Client: The target is a LOB domain-containing protein from fabids: MSSGRCAACKYLRRKCPSDCIFSPYFPSNNPQRFAYVHKIYGANNVGKILKQVPVYLRTEAANSMHFEAQCRMEDKIVIS

The starting nanobody is: EVQLVESGGGLVQAGGSLRLSCVASGIISSLDLMAWYRQPPGNERDWVATIFRRLILYADSVKGRFTVSRDNAKNTLYLQMNSLEPEDTATYYCWDADYDIWGQGTLVTVSS

Modelled complex:
């Protein structure tokens, strides 16, 4: 059972439930993806946004959050 | 307590435009995550769009035709609806995640 945690649950240091809202969109093989969105949005807001959209759009929503978070992190580095 | 009040609905011909407003009032500490939903006659409430800071997400059925914006000084969320179709006929609701509250809705009727 130790190999089942998604990147979000690993980052948050918690058990990954079988119905984890993050698991399909933040796989453990890309930990930076969740780190970016957590930094910009926070895990609670990421979860709320994903639950709000229909399941078939959730991958696109997660990709949009990741892209926006990357842009904000890169803007901060370049500007400062 | 926080209240949301939608306005701007009405009767419009297909191809027309409307702008809906959602005004938040009361003791407000945060309105970061908000959304528009709609309920077509005889159907369940459908998600339309979500806004959180710079992030804006749209349902496929409205993408390119509807635009969400907000005026933080007025605590107002807007939905600009262009190229309206009869299938857009519904009661439109705004929702705030921080307070988990809904407005009473505003009716939009699009005639062919």
């Amino acid at each position: 059972m130790s190999s089942g945690r998604c990147a979000a649950c690993k980052y948050l240091r918690r058990k990954c439930p079988s119905d984890c809202i993050f698991s399909p969109y933040f796989p453990s093989n890309n930990p930076q993806r969740f780190a970016y969105v957590h930094k910009i949005y926070g895990a609670n807001n990421v979860g709320k946004i994903l639950k709000q959209v229909p399941v078939y759009l959730r991958t696109e929503a997660a990709n949009s959050m990741h892209f926006e978070a990357q842009c904000r992190m890169e803007d901060k580095i370049v500007i400062s | 307590e926080v209240q949301l009040v939608e306005s701007g609905g009405g009767l419009v011909q297909a191809g027309g435009s409307l702008r809906l407003s959602c005004v938040a009032s009361g003791i407000i500490s945060s309105l970061d995550l908000m959304a528009w939903y709609r309920q077509p006659p005889g159907n369940e409430r459908d998600w339309v769009a979500t806004i959180f800071r710079r992030l804006i997400l749209y349902a496929d059925s409205v993408k390119g035709r509807f635009t969400v914006s907000r005026d933080n000084a007025k605590n107002t969320l807007y939905l600009q609806m262009n190229s309206l179709e009869p299938e857009d006929t519904a009661t439109y609701y705004c929702w705030d995640a921080d307070y988990d509250i809904w407005g009473q809705g505003t009716l939009v009727t699009v005639s062919s």

How does it sit, numbering each chain sequentially?

Consultant: Mostly against helices. In CDR2, binder F52 touches target Y41, N45 and I49; binder L55 meets target Y41, S64 and M65; and binder L57 rests on target A61. Binder W47, T50 and W95 gather around target Q52, and binder K63 forms a salt bridge with target E60. None of these binders has been made or tested; structures and outcomes alike are predictions.

Client: Tell me if L55I compromises binding.

Consultant: Yes, predicted binding is compromised. Leucine lies against target Y41, S64 and M65, whereas the isoleucine variant has no reliable placement. Branching nearer the backbone may fit this patch poorly.

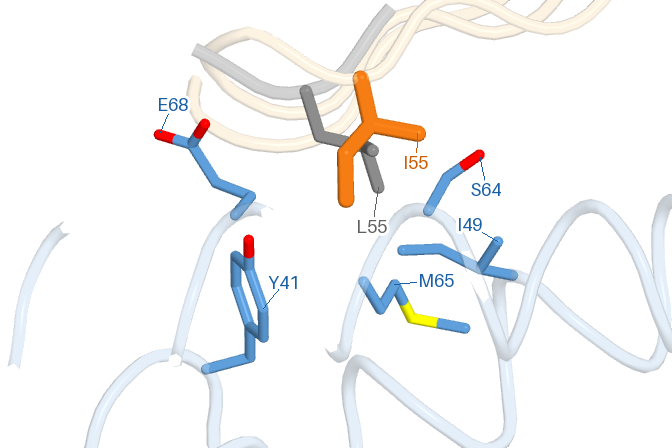
Binder L55I, old side chain gray and new orange, with target Y41, S64 and M65 in blue. These views use one predicted model apiece and draw its polar contacts as dashes; the description keeps to bonds found in a majority of the models.

Client: Is L33I an improvement over the template, our best design so far?

Consultant: No, it's a predicted step backward. This CDR1 leucine touches target K48 and I49, and with isoleucine the binding arrangement becomes uncertain. Both are hydrophobic, so shape probably matters.

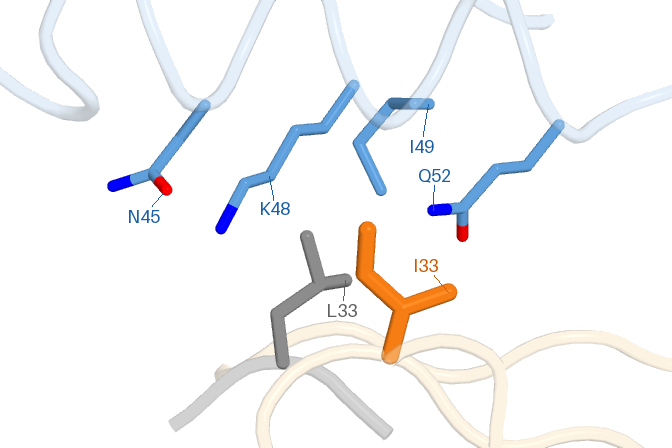
Binder L33I with target N45, K48, I49 and Q52.

Client: True or false: T50H binds less tightly than the template.

Consultant: True, it's predicted to bind far less tightly. The CDR2 threonine hydrogen-bonds to target Q52, and the variant finds no convincing fit. Histidine's ring may be too bulky here.

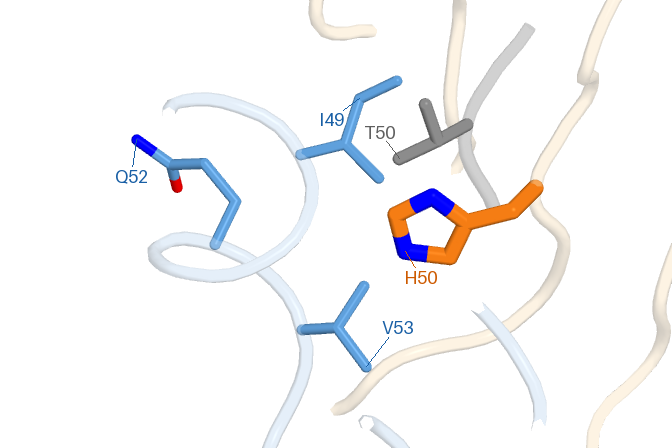
Binder T50H with target I49, Q52 and V53.

Client: Tell me if W95Y compromises binding.

Consultant: It doesn't; it strengthens predicted binding and joins the template. In CDR3, tryptophan rests against target Q52, while tyrosine only grazes it. Binder R53 also stops sitting close to target R72, possibly easing repulsion between positive charges.

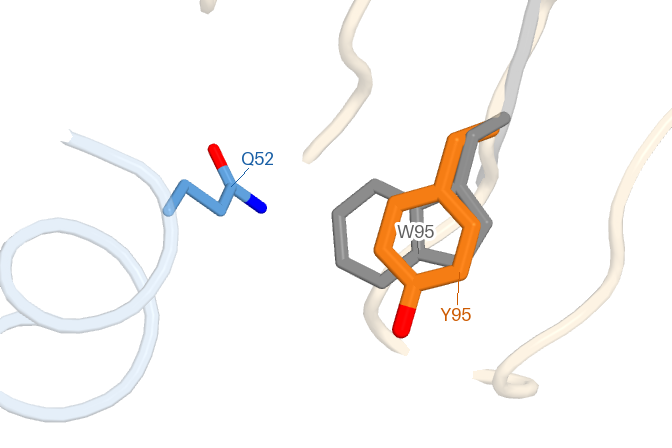
Binder W95Y with target Q52.

Client: Is L57V an improvement over that template?

Consultant: No, it's a large predicted step backward. The CDR2 leucine reaches target A61, but the valine variant cannot be placed with confidence. Valine may be too short.

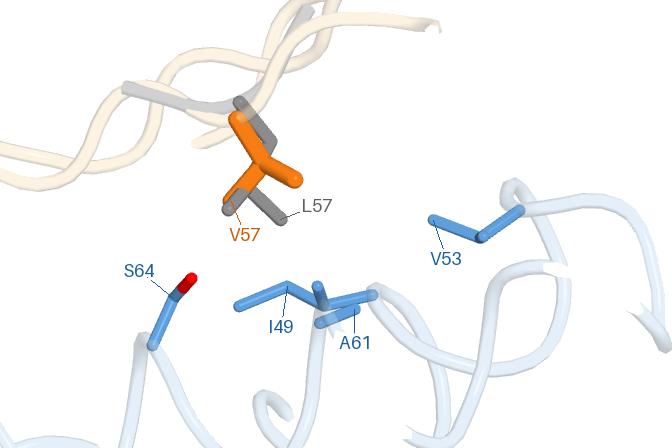
Binder L57V with target I49, V53, A61 and S64.

Client: True or false: F52I/R53K binds less tightly.

Consultant: True, far less tightly in the prediction. Binder F52 covers target Y41, N45 and I49, and binder R53 hydrogen-bonds to the backbone of target I40. No dependable arrangement emerges for the variant, and this round cannot apportion the blame.

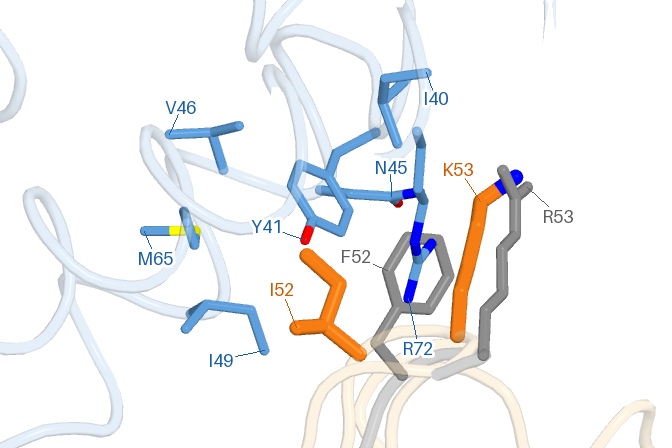
Binder F52I/R53K with target I40, Y41, N45 and I49.

Client: Tell me if F52D/R54W compromises binding.

Consultant: Yes, predicted binding is badly compromised. Binder R54 lies against the like-charged target R72, so replacing it might relieve repulsion, yet the variant's placement is unresolved. Aspartate may be costly to bury against target Y41 and I49, or tryptophan may crowd the site.

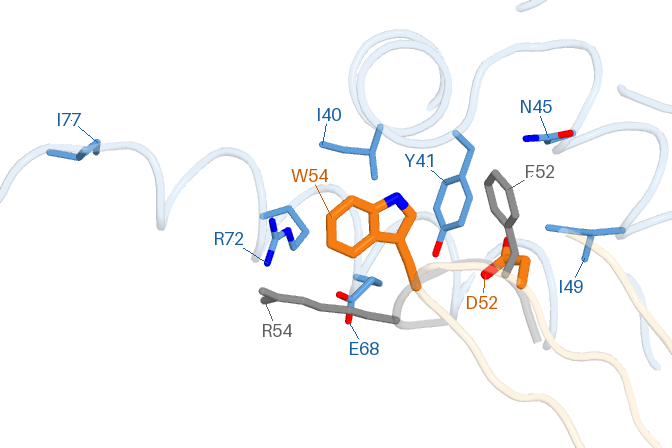
Binder F52D/R54W with target Y41, I49, E68 and R72.

Client: Is T50N an improvement?

Consultant: No, it's a big step backward in modelled binding. Asparagine can form hydrogen bonds, but no trustworthy complex emerges. The bond to target Q52 may depend on threonine's compact geometry.

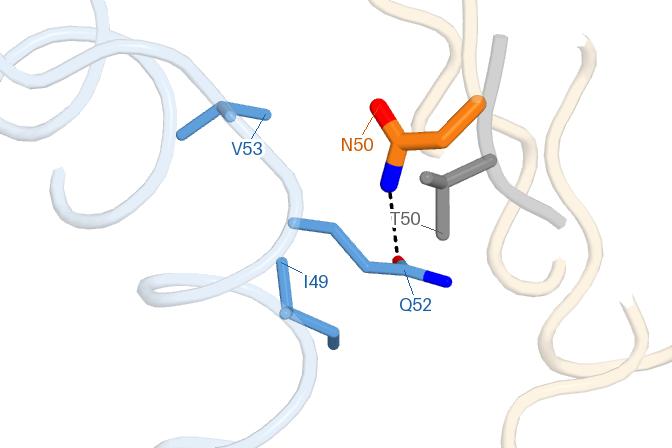
Binder T50N with target I49, Q52 and V53.

Client: True or false: F52L/I56R binds less tightly than the template.

Consultant: False; it's predicted to bind far more tightly, and both substitutions carry forward. Binder L52 keeps phenylalanine's partners, target Y41, N45 and I49, and binder L33 gains contact with target N45. Binder position 56 has no lasting target contact before or after. Leucine may fit more snugly, or arginine may help indirectly; their contributions cannot be separated.

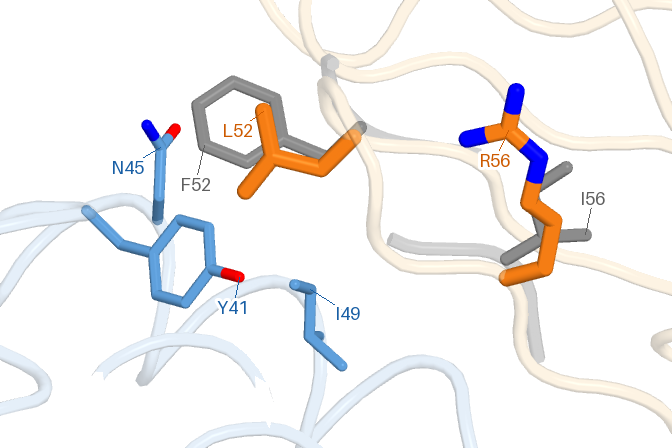
Binder F52L/I56R with target Y41, N45 and I49.

Client: Tell me if L57V compromises binding on this new template.

Consultant: Yes, computed binding suffers severely. Leucine's contact with target A61 disappears, and valine finds no consistent partner. That supports the idea that reach matters here.

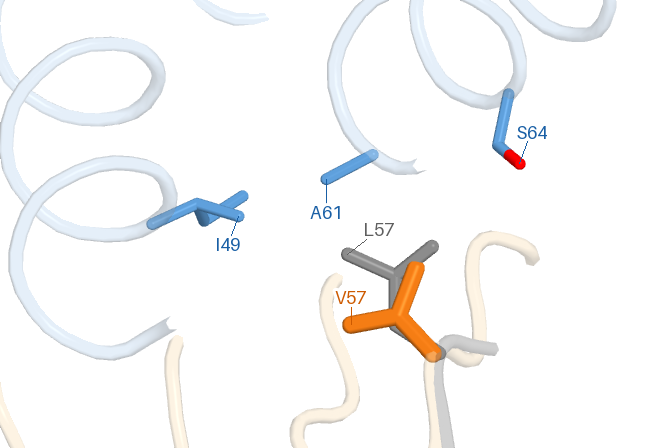
Binder L57V with target I49, A61 and S64.

Client: Is L57R an improvement?

Consultant: No, it's a major predicted setback. Where leucine meets target A61, arginine leaves the binder without a credible placement. Length alone seems insufficient: a small nonpolar partner probably suits a hydrocarbon better than a charge.

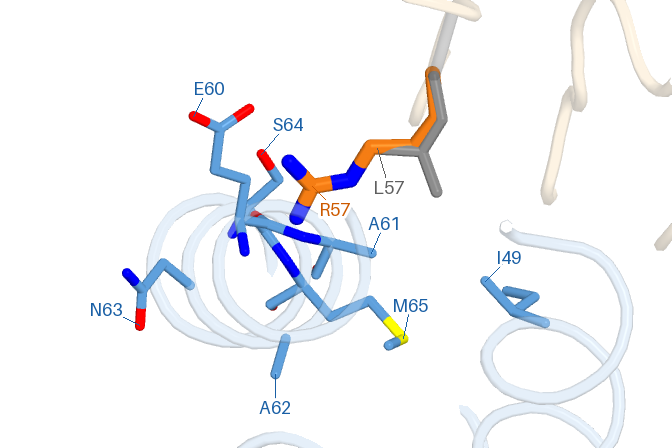
Binder L57R, laid onto the earlier design's pose, with target E60, A61 and S64.

Client: True or false: A59L binds less tightly.

Consultant: False; it's expected to bind more tightly and becomes the template. Alanine brushes target L57, and leucine lightly touches target Y56 as well. Next door, binder D60 now rests against target Y56, hydrogen-bonds to it, and is no longer near the negative target E60. The benefit may therefore come through this neighbour.

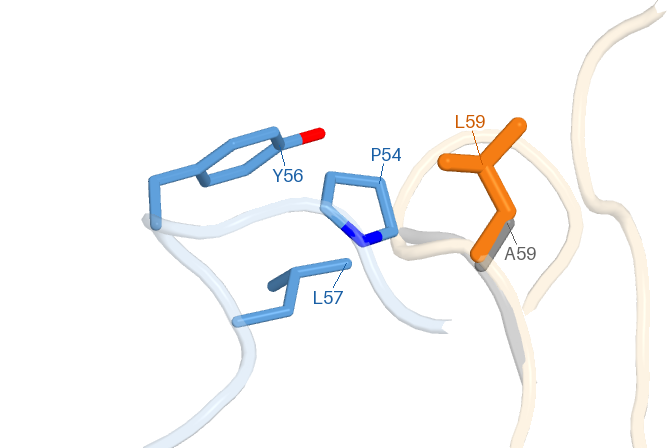
Binder A59L with target P54, Y56 and L57.

Client: Tell me if R53Y/L55F compromises binding.

Consultant: Yes, predicted binding falls sharply. The binder shifts, and its Y53 lies against target Y41, E68 and R72 without arginine's bond to the target I40 backbone. Binder F55 meets target S64 and F67, giving up target Y41, M65 and E68. Despite some new contacts elsewhere, binder L52 also loses target Y41 and N45. Either ring, or both, may push CDR2 out of place.

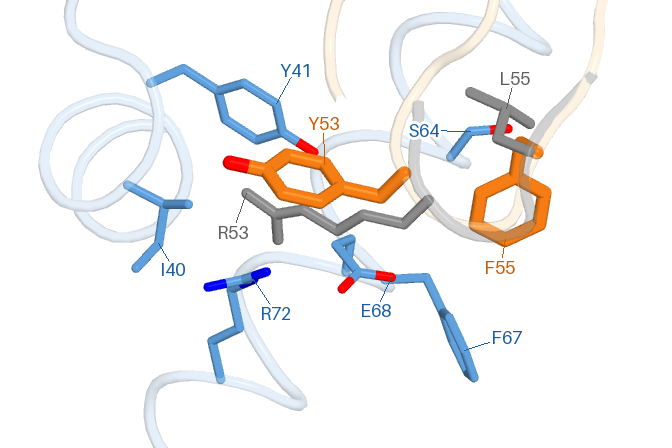
Binder R53Y/L55F, the old binder laid onto the new pose, with target Y41, S64, F67, E68 and R72.

Client: Is Y95H an improvement over the template?

Consultant: No, it's predicted to be on par, so tyrosine stays. Both rings only skim target Q52, which may explain the tolerance. Binder L55 loses contact with target S64 at no evident cost.

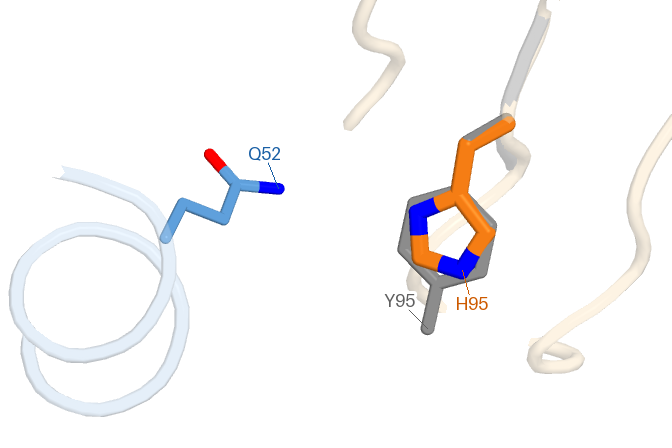
Binder Y95H with target Q52.

Client: True or false: L55I, on the present template, binds less tightly.

Consultant: True, modelled binding is weaker. Isoleucine keeps target Y41, S64, M65 and E68, so its own contacts don't explain the drop. Elsewhere some packing is gained, but binder D60 loses its hydrogen bond to target Y56 and its contact with target L57, which may contribute.

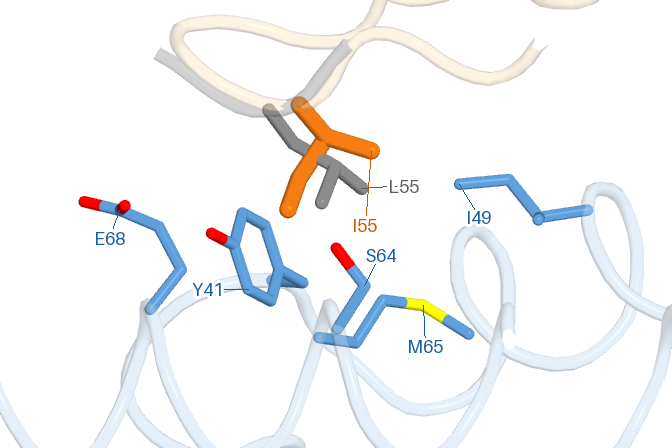
Binder L55I with target Y41, S64, M65 and E68.

Client: Tell me if R53K compromises binding.

Consultant: No, predicted binding is intact but no better, so arginine stays. Lysine trades the backbone hydrogen bond for packing against target I40 and Y41, near the positive target R72. These changes may balance, which points to F52I, or the combination, as the trouble in F52I/R53K.

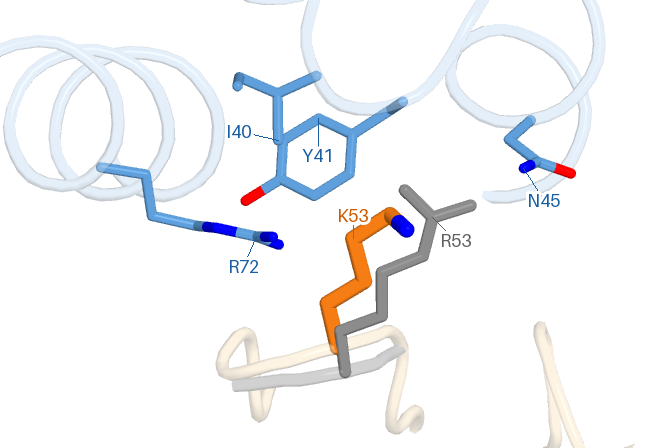
Binder R53K with target I40, Y41 and R72.

Client: Which design comes out best?

Consultant: The one carrying F52L/I56R/A59L/W95Y. It has a confidently modelled interface and far better predicted binding than the start: EVQLVESGGGLVQAGGSLRLSCVASGIISSLDLMAWYRQPPGNERDWVATILRRLRLYLDSVKGRFTVSRDNAKNTLYLQMNSLEPEDTATYYCYDADYDIWGQGTLVTVSS

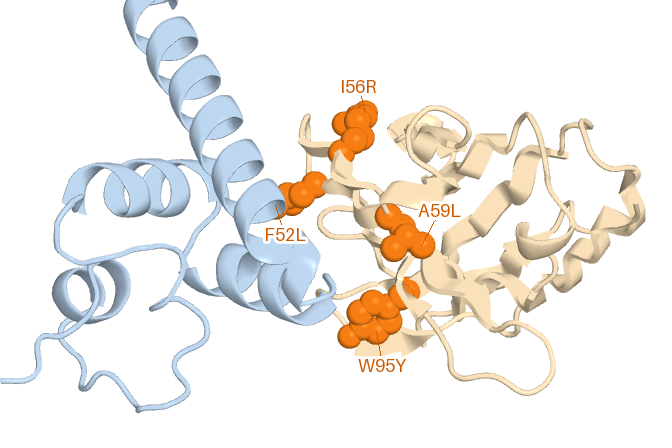
The final complex, target pale blue and binder pale orange, with side chains that differ from the start as orange spheres.

Client: What does this target want from a binder?

Consultant: The predictions favor leucines against its helices: binder L33 on target N45, K48 and I49; binder L52 on target Y41, N45 and I49; binder L55 on target Y41, S64, M65 and E68; and binder L57 on target A61. The evidence for binder L52 comes only together with R56.

Around these, binder W47 covers target Q52, V53 and P54. Hydrogen bonds join binder T50 to target Q52, binder D60 to target Y56, and the binder's A97 backbone to target K48. On the binder, leucine is preferred to alanine at 59, tyrosine or histidine serves at 95, and arginine or lysine at 53.

The predictions disfavor isoleucine at binder 33 or 55, valine or arginine at 57, histidine or asparagine at 50, and the pairs F52I/R53K, F52D/R54W and R53Y/L55F. Hydrophobicity alone appears insufficient on this surface; branching and reach seem to matter too.